# Side-chain swaps in a minibinder against CopC

The target was copper resistance protein CopC from Burkholderiaceae.

Target sequence: MNAHFKKSLVSLTAAIAIAPAIAFAHGKLESAEPAPGSTVSSVTSPLRMTFNEELEPAFSTARVTDAKGSAVSTEKAKVDSANPRSLTLGVPKLAVGTYSVDWAVMTHDGHKTKGKYNFTVK

Starting binder: QNLSPRAKEMLKRAIKEEDMDFEKFYEYMLDVIRPDIEYNPKAAEEAERMVRKLYDSLMRDINQ

Folding the sequences together gives this model.
């Protein structure tokens, strides 16, 4: 992961002061590969989403859709047992286009969060 | 499902505070299962069965 990206997320105290309601939401997406809003030339499977807290495997999910809204992932997302803050999602080789990731997670204290981001394959 | 103790306590509190029957609890849980069940009717049936087993287990705990 990008060290600059990690440093921005690690400055949580400043972010809490600036982002009031969201600062108390457990299960915040810290990073992803591909990164949210990025443009990449290729995607290595699996996609990885890393959160600020450990996830409940049974209730943490994601899917990826293409620009037409068709699902392109064929496997359920899995919490990485070696890295339980990470949710992984297998994908086939992705064609050029914009993709949408919808995710929803539960942290070990039972908080539920959800989000959406895009990335582009050129 | 083998949830952590804090997650179980949070869900039991939510059930009690909102007086949830199964249908309300399933809707409450939809936020975290919806990405899995879109485009797969079998996954939706499995998710509902899993959530019902969880609800019944939590209600047994609440009623003890």
């Amino acid at each position: 992961m990008n060290a600059h990206f990690k440093k921005s997320l690690v400055s949580l105290t400043a972010a809490i002061a600036i982002a009031p309601a969201i600062a108390f939401a457990h299960g915040k997406l810290e990073s992803a590969e591909p990164a949210p809003g990025s443009t990449v030339s290729s995607v290595t499977s699996p996609l990885r989403m890393t959160f600020n807290e450990e996830l409940e495997p049974a209730f943490s999910t994601a899917r990826v859709t293409d620009a037409k809204g068709s699902a392109v992932s064929t496997e359920k997302a899995k919490v990485d047992s070696a890295n339980p803050r990470s949710l992984t999602l297998g994908v086939p080789k992705l064609a050029v286009g914009t993709y949408s990731v919808d995710w929803a997670v539960m942290t070990h204290d039972g908080h539920k969060t959800k989000g959406k981001y895009n990335f582009t394959v050129k | 499902q083998n949830l952590s103790p804090r997650a179980k306590e949070m869900l039991k509190r939510a059930i009690k505070e909102e007086d949830m029957d199964f249908e309300k609890f399933y809707e409450y849980m939809l936020d975290v299962i919806r990405p899995d069940i879109e485009y797969n009717p079998k996954a939706a049936e499995e998710a509902e069965r899993m959530v019902r087993k969880l609800y019944d287990s939590l209600m047994r705990d609440i009623n003890q």

All structures and binding effects described here came from a prediction model, and none was measured in a laboratory.

## Binder helices 1 and 2

Step 1 made the swaps A7→Y/V32→I in the starting binder, the initial reference. Judged by prediction alone, this variant may well bind far less tightly. Binder A7 had shared a backbone hydrogen bond with target H108, while binder V32 lay against target F59 and K112. No reliable pose emerged, so crowding was only a possible explanation, and neither swap could be singled out.

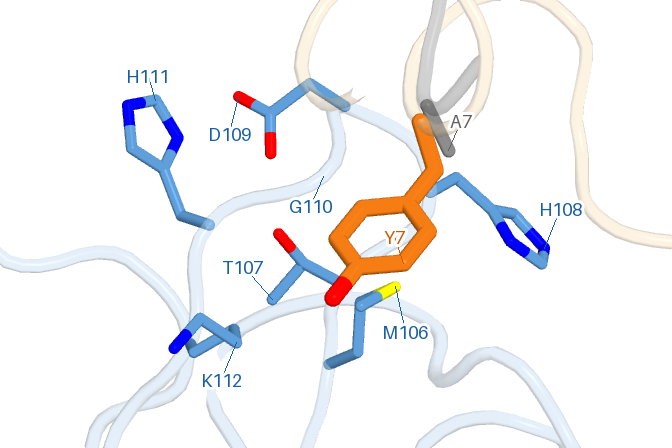
A7→Y overlaid on the earlier pose near target H108 and D109, with the old side chain gray, the new one orange and target residues blue. The close-ups each come from a single predicted structure, whose polar contacts are dashed; some don't hold up in repeat predictions, and the text doesn't count them.

Step 2 tried D31→N/V32→W, which computationally bound far less favorably than the reference. Asparagine lacks the charge that had paired binder D31 with target K114, and tryptophan may have been too large for the valine's place beside target F59. The model could not place this binder with confidence either.

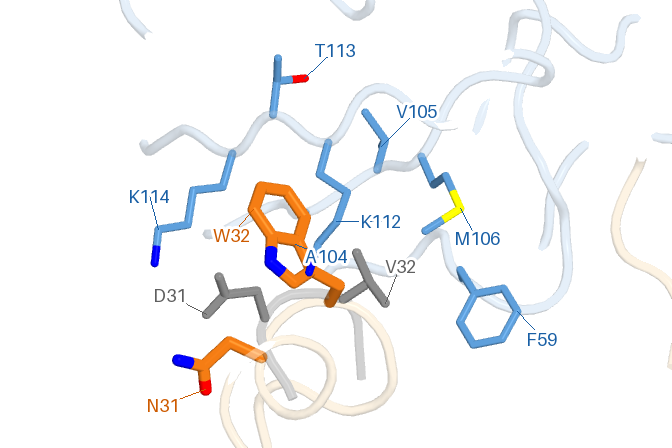
D31→N/V32→W beside target F59, K112 and K114.

## Around the target's D109 loop

Step 3 introduced M10→R, and in silico affinity improved over the reference. The helix 1 arginine kept methionine's packing against target G110 and H111 and added a hydrogen bond to the backbone of target D109. A long side chain ending in a donor probably suited this backbone edge. The variant became the reference.

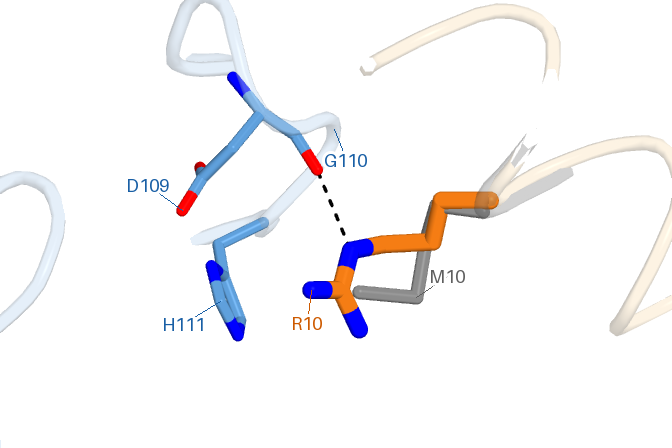
M10→R beside target D109, G110 and H111.

Step 4 combined A7→H/P35→Y; if adopted, the pair was expected to hold the target more weakly. The histidine reached target E56, M106, D109 and G110, but binder S4 lost its hydrogen bonding to target E56. On helix 2, the tyrosine traded target A104 for D102. The larger residues may have displaced their neighbors, and both were left behind.

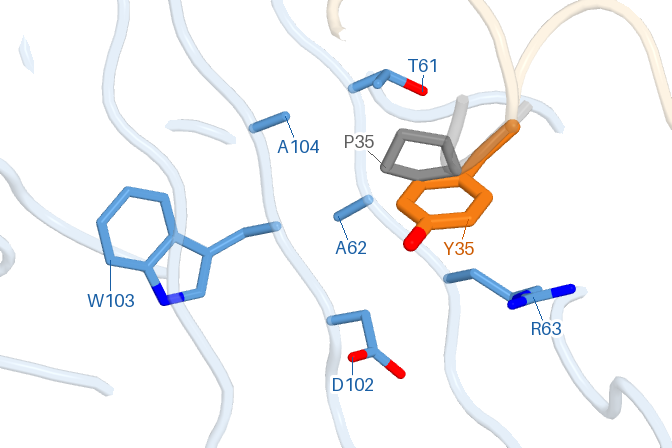
P35→Y beside target T61, R63, D102 and A104.

Step 5 tested R6→H on helix 1. Taken alone, the prediction suggested that it may well bind less tightly than the reference. Both residues rested on target D109, so the contacts did not explain the decline. Losing a positive charge near that aspartate was a plausible cause.

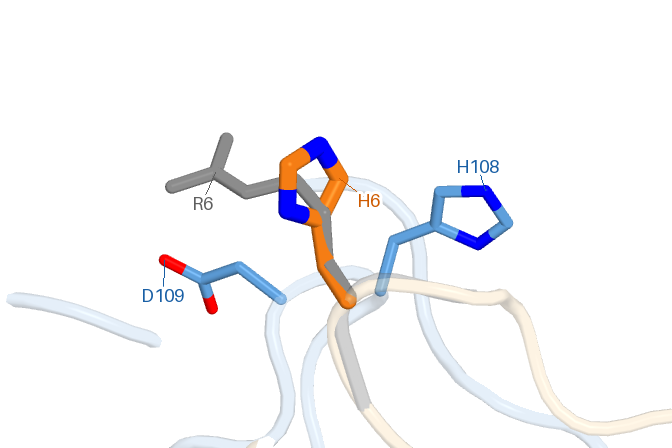
R6→H beside target H108 and D109.

## Binder helices 2 and 3

Step 6 brought in A43→F/L54→I on helix 3, and the computed binding was far more favorable than the reference's. Binder A43 had made no lasting contact, whereas phenylalanine lay against target T74, E75 and K76. The isoleucine stayed on target F59, as leucine had. Elsewhere, binder L11 met target M106, and binder D31 gained a salt bridge to target K112. The new aromatic packing was an appealing explanation, but neither swap was tested separately. Both entered the reference.

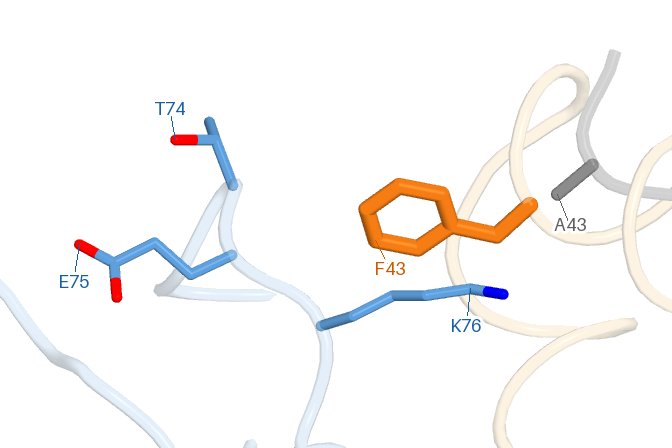
A43→F beside target T74, E75 and K76.

Step 7 made M29→W, and in silico affinity fell steeply relative to the reference. This helix 2 methionine had fitted against target F59 and M106. A rigid indole perhaps could not follow the flexible chain into that hydrophobic patch, though there was no dependable pose to inspect.

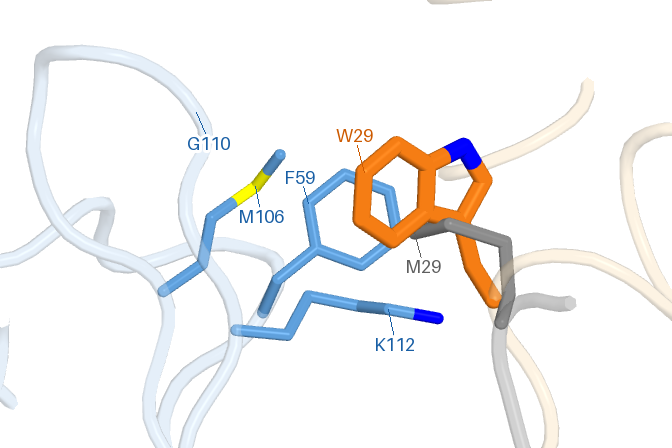
M29→W beside target F59 and M106.

Step 8 tried E38→W on helix 2; adopting it was predicted to weaken the hold on the target. Glutamate had formed a salt bridge and a backbone hydrogen bond with target R63, while tryptophan only leaned on it. Binder D36 also lost its salt bridge to target K76. Added surface apparently did not replace charge pairing.

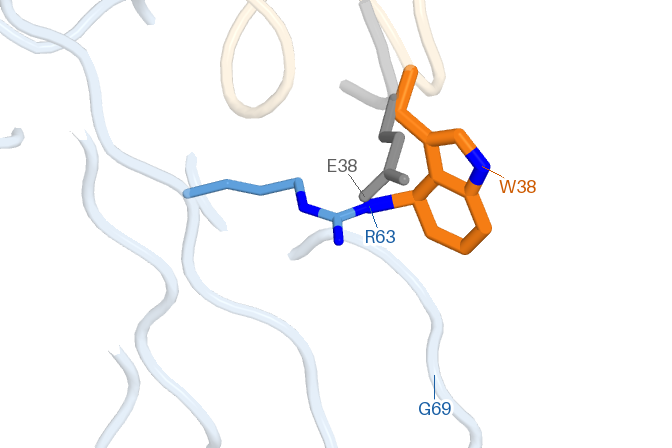
E38→W beside target R63 and G69.

## Around the target's charged side chains

Step 9 paired R10→F/D31→A. On the prediction alone, the variant may well bind far less tightly than the reference. Phenylalanine touched target G110 but gave up target H111 and the hydrogen bond to target D109. Alanine still met target K112 but could not form the salt bridges to target K112 and K114. Either polar loss could have mattered.

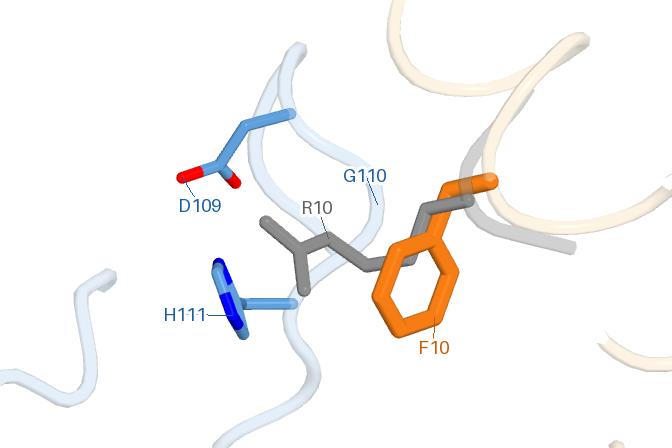
R10→F beside target D109, G110 and H111.

Step 10 tested R6→K, which computationally bound comparably to the reference. Lysine sat against target D109 just as arginine had. Together with the histidine result, this suggested that a long, positively charged side chain suited the position. The reference kept R6.

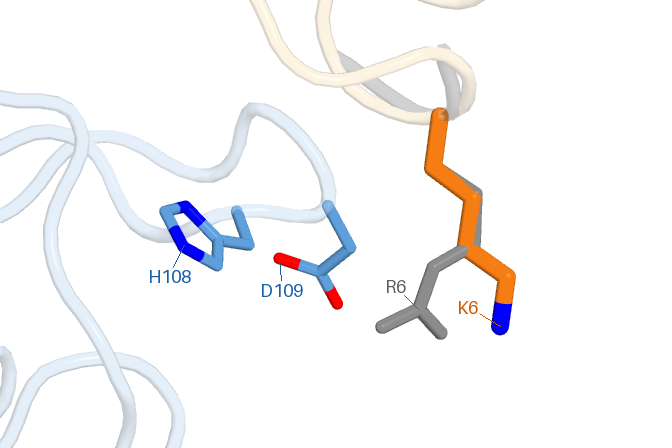
R6→K beside target H108 and D109.

Step 11 made R6→A/Y39→R, and in silico affinity declined sharply against the reference. Alanine still touched target D109 but offered no charge. On helix 2, arginine left target A71 for E75 and K76, and the position's hydrogen bond moved from the backbone of target S73 to that of T74. Positive charge near target R63 and K76 may have been costly, but the swaps were not separated.

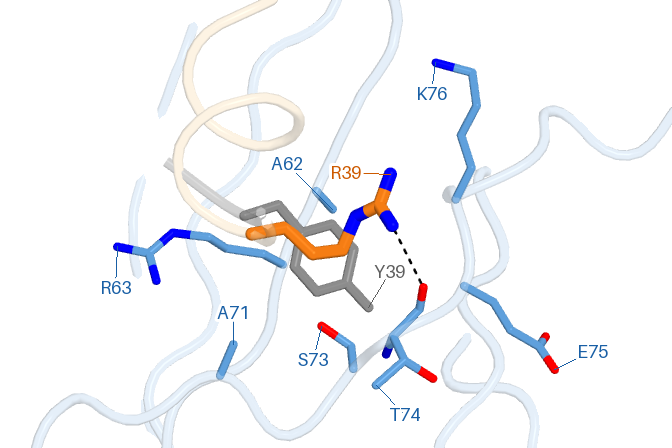
Y39→R beside target R63, S73, T74 and K76.

Step 12 combined Y28→Q/D31→W on helix 2; with both adopted, the target was expected to be held far more weakly. Glutamine preserved the backbone hydrogen bond to target K112 but lost tyrosine's packing there. Tryptophan spread over target K112, T113 and K114 without the aspartate's salt bridges. As in steps 2 and 9, removing binder D31 accompanied a large drop, always alongside another swap.

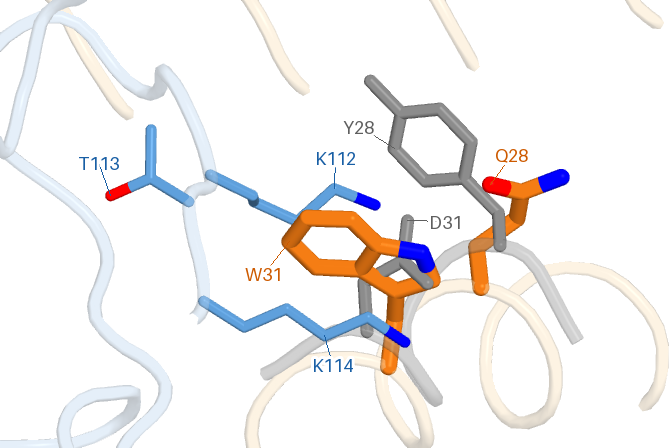
Y28→Q/D31→W beside target K112, T113 and K114.

Step 13 introduced A7→R, which by itself may well bind far less tightly than the reference, according to the model. The alanine had nestled against target E56, its backbone bonded to that of target H108. The variant had no trustworthy pose. Since the tyrosine and histidine variants had also fared worse, this close approach probably favored a small residue.

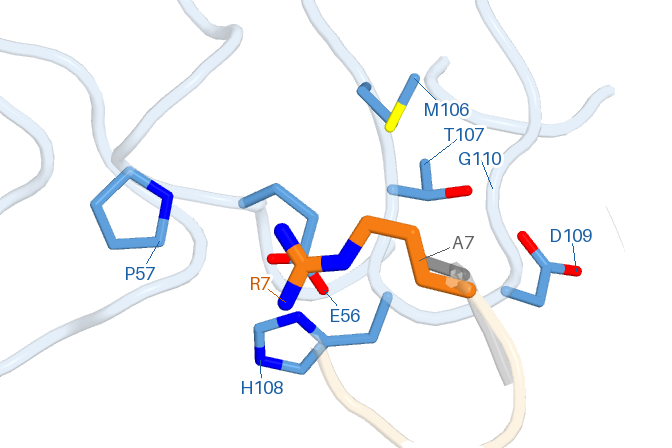
A7→R overlaid on the earlier pose near target E56, M106 and H108.

## The target surface from F59 to K76

Step 14 tried F43→W, and computed binding was on par with the reference. Tryptophan retained target E75 and K76 but no longer touched T74, and binder D36 lost its salt bridge to target K76. The site seemed to accept either aromatic residue, and binder F43 stayed.

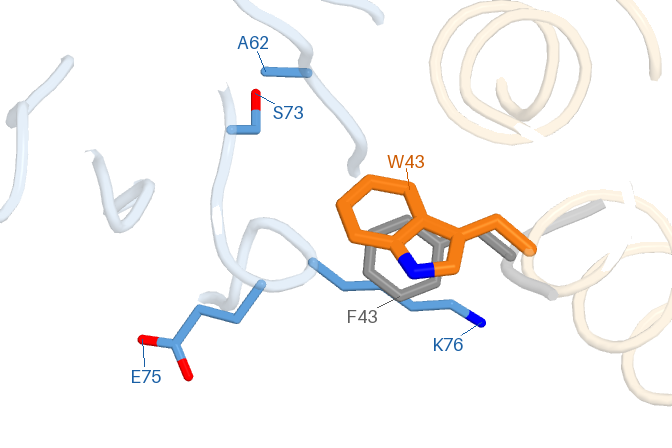
F43→W near target E75 and K76, with the old binder overlaid on the new pose.

Step 15 made I33→M on helix 2, and in silico affinity declined relative to the reference. Both side chains contacted target F59, but salt bridges were lost from binder D31 to target K114 and from binder D36 to target K76. The branched isoleucine may have seated the helix better.

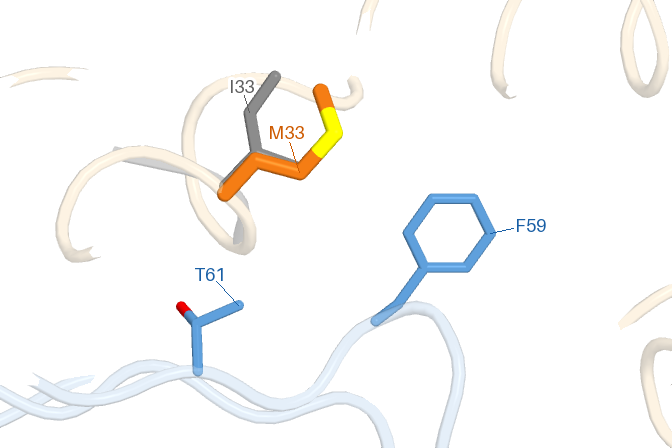
I33→M beside target F59 and T61.

Step 16 tested Y39→A; adopting it was predicted to tighten the hold on the target. Alanine kept contact with target R63 while giving up target A71 and S73, including the hydrogen bond to the latter's backbone. The contacts did not account for the gain, though a small residue may have relieved crowding. This variant became the reference.

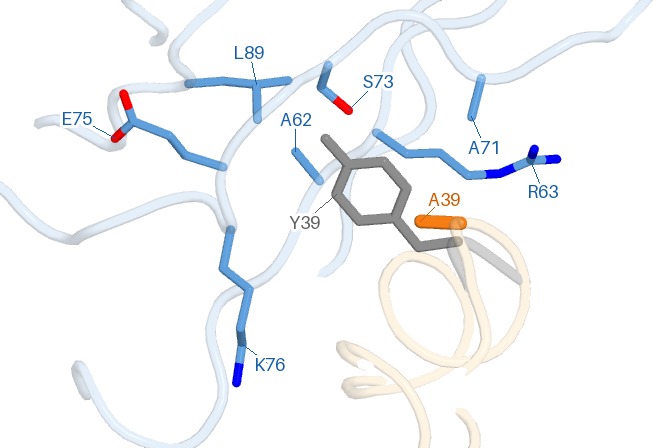
Y39→A beside target R63, A71 and S73.

Step 17 paired I33→V/E38→W. Going by the prediction, the variant may well bind far less tightly than the reference. Valine remained on target F59, but tryptophan abandoned target R63 for T61 and K76. Binder V32 and P35 lost their contacts with target T61, suggesting that helix 2 had shifted. The tryptophan had been unfavorable alone in step 8, while the valine's share remained unknown.

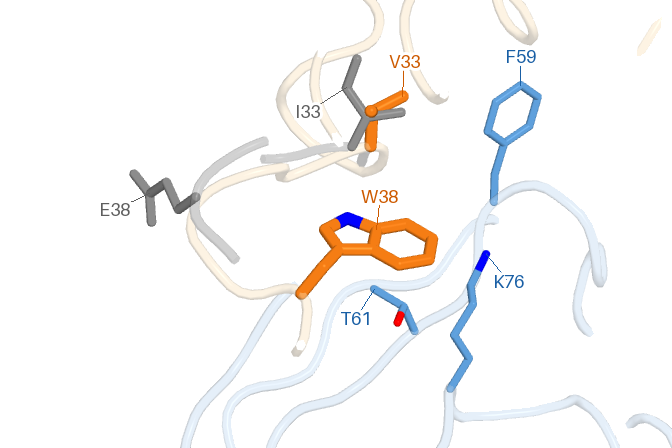
I33→V/E38→W near target F59, T61 and K76, with the old binder overlaid on the new pose.

Step 18 made V32→I/V51→I, which computationally bound far less favorably than the reference. Binder I32 added contact with target M106 but lost the valine's backbone hydrogen bond to target T61. On helix 3, binder I51 pressed on target F59, which valine had only grazed. Extra bulk around that ring may have pushed the backbones apart, although neither swap was isolated.

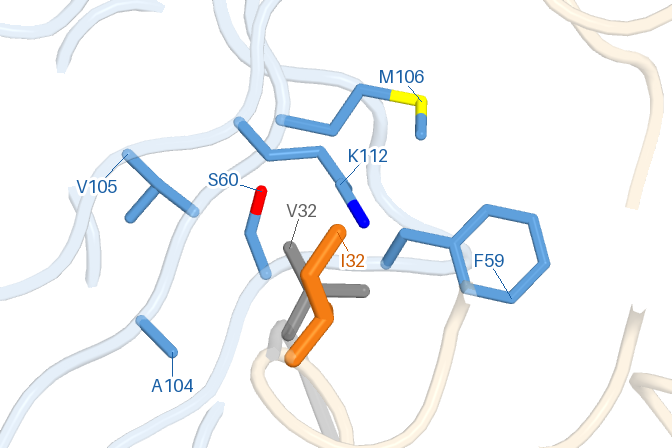
V32→I beside target F59, M106 and K112.

## The whole interface

The best design was the reference from step 16, carrying M10→R/Y39→A/A43→F/L54→I. It was predicted to bind far better than the start, with a confidently modelled interface.

Final binder: QNLSPRAKERLKRAIKEEDMDFEKFYEYMLDVIRPDIEANPKFAEEAERMVRKIYDSLMRDINQ

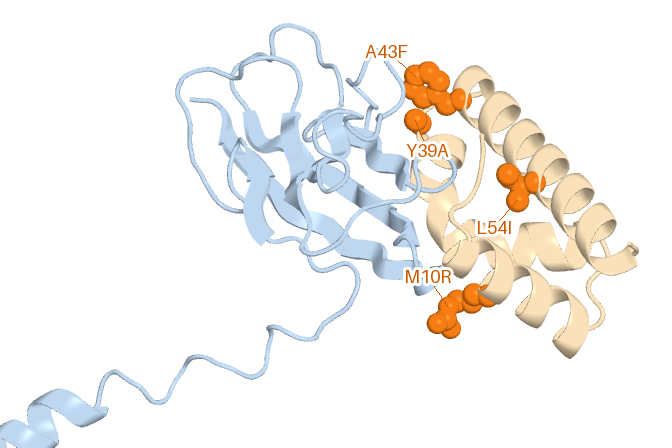
The final complex, with the target pale blue, the binder pale orange and side chains that differ from the start as orange spheres.

The predictions favored moderately sized hydrophobic residues around target F59, supplied by binder L3, M29, V32, I33 and I54. They also favored complementary charges around that patch: binder D31 at target K112 and K114, binder E38 at target R63, and binder D36 and E46 at target K76, although those last two were never varied.

On binder helix 1, the preferred residues were arginine or lysine at position 6, a small alanine at 7 and a hydrogen-bonding arginine at 10. Further along the binder, the predictions favored alanine at 39, and the leading designs had an aromatic ring at 43 against target E75 and K76.

They argued against enlarging binder positions 7, 29 and 32, replacing I33, or removing the charges at 6, 10, 31 and 38, with the evidence at 31 and 32 coming only from paired swaps. Extra packing was generally a poor trade when it cost a salt bridge at the swapped position.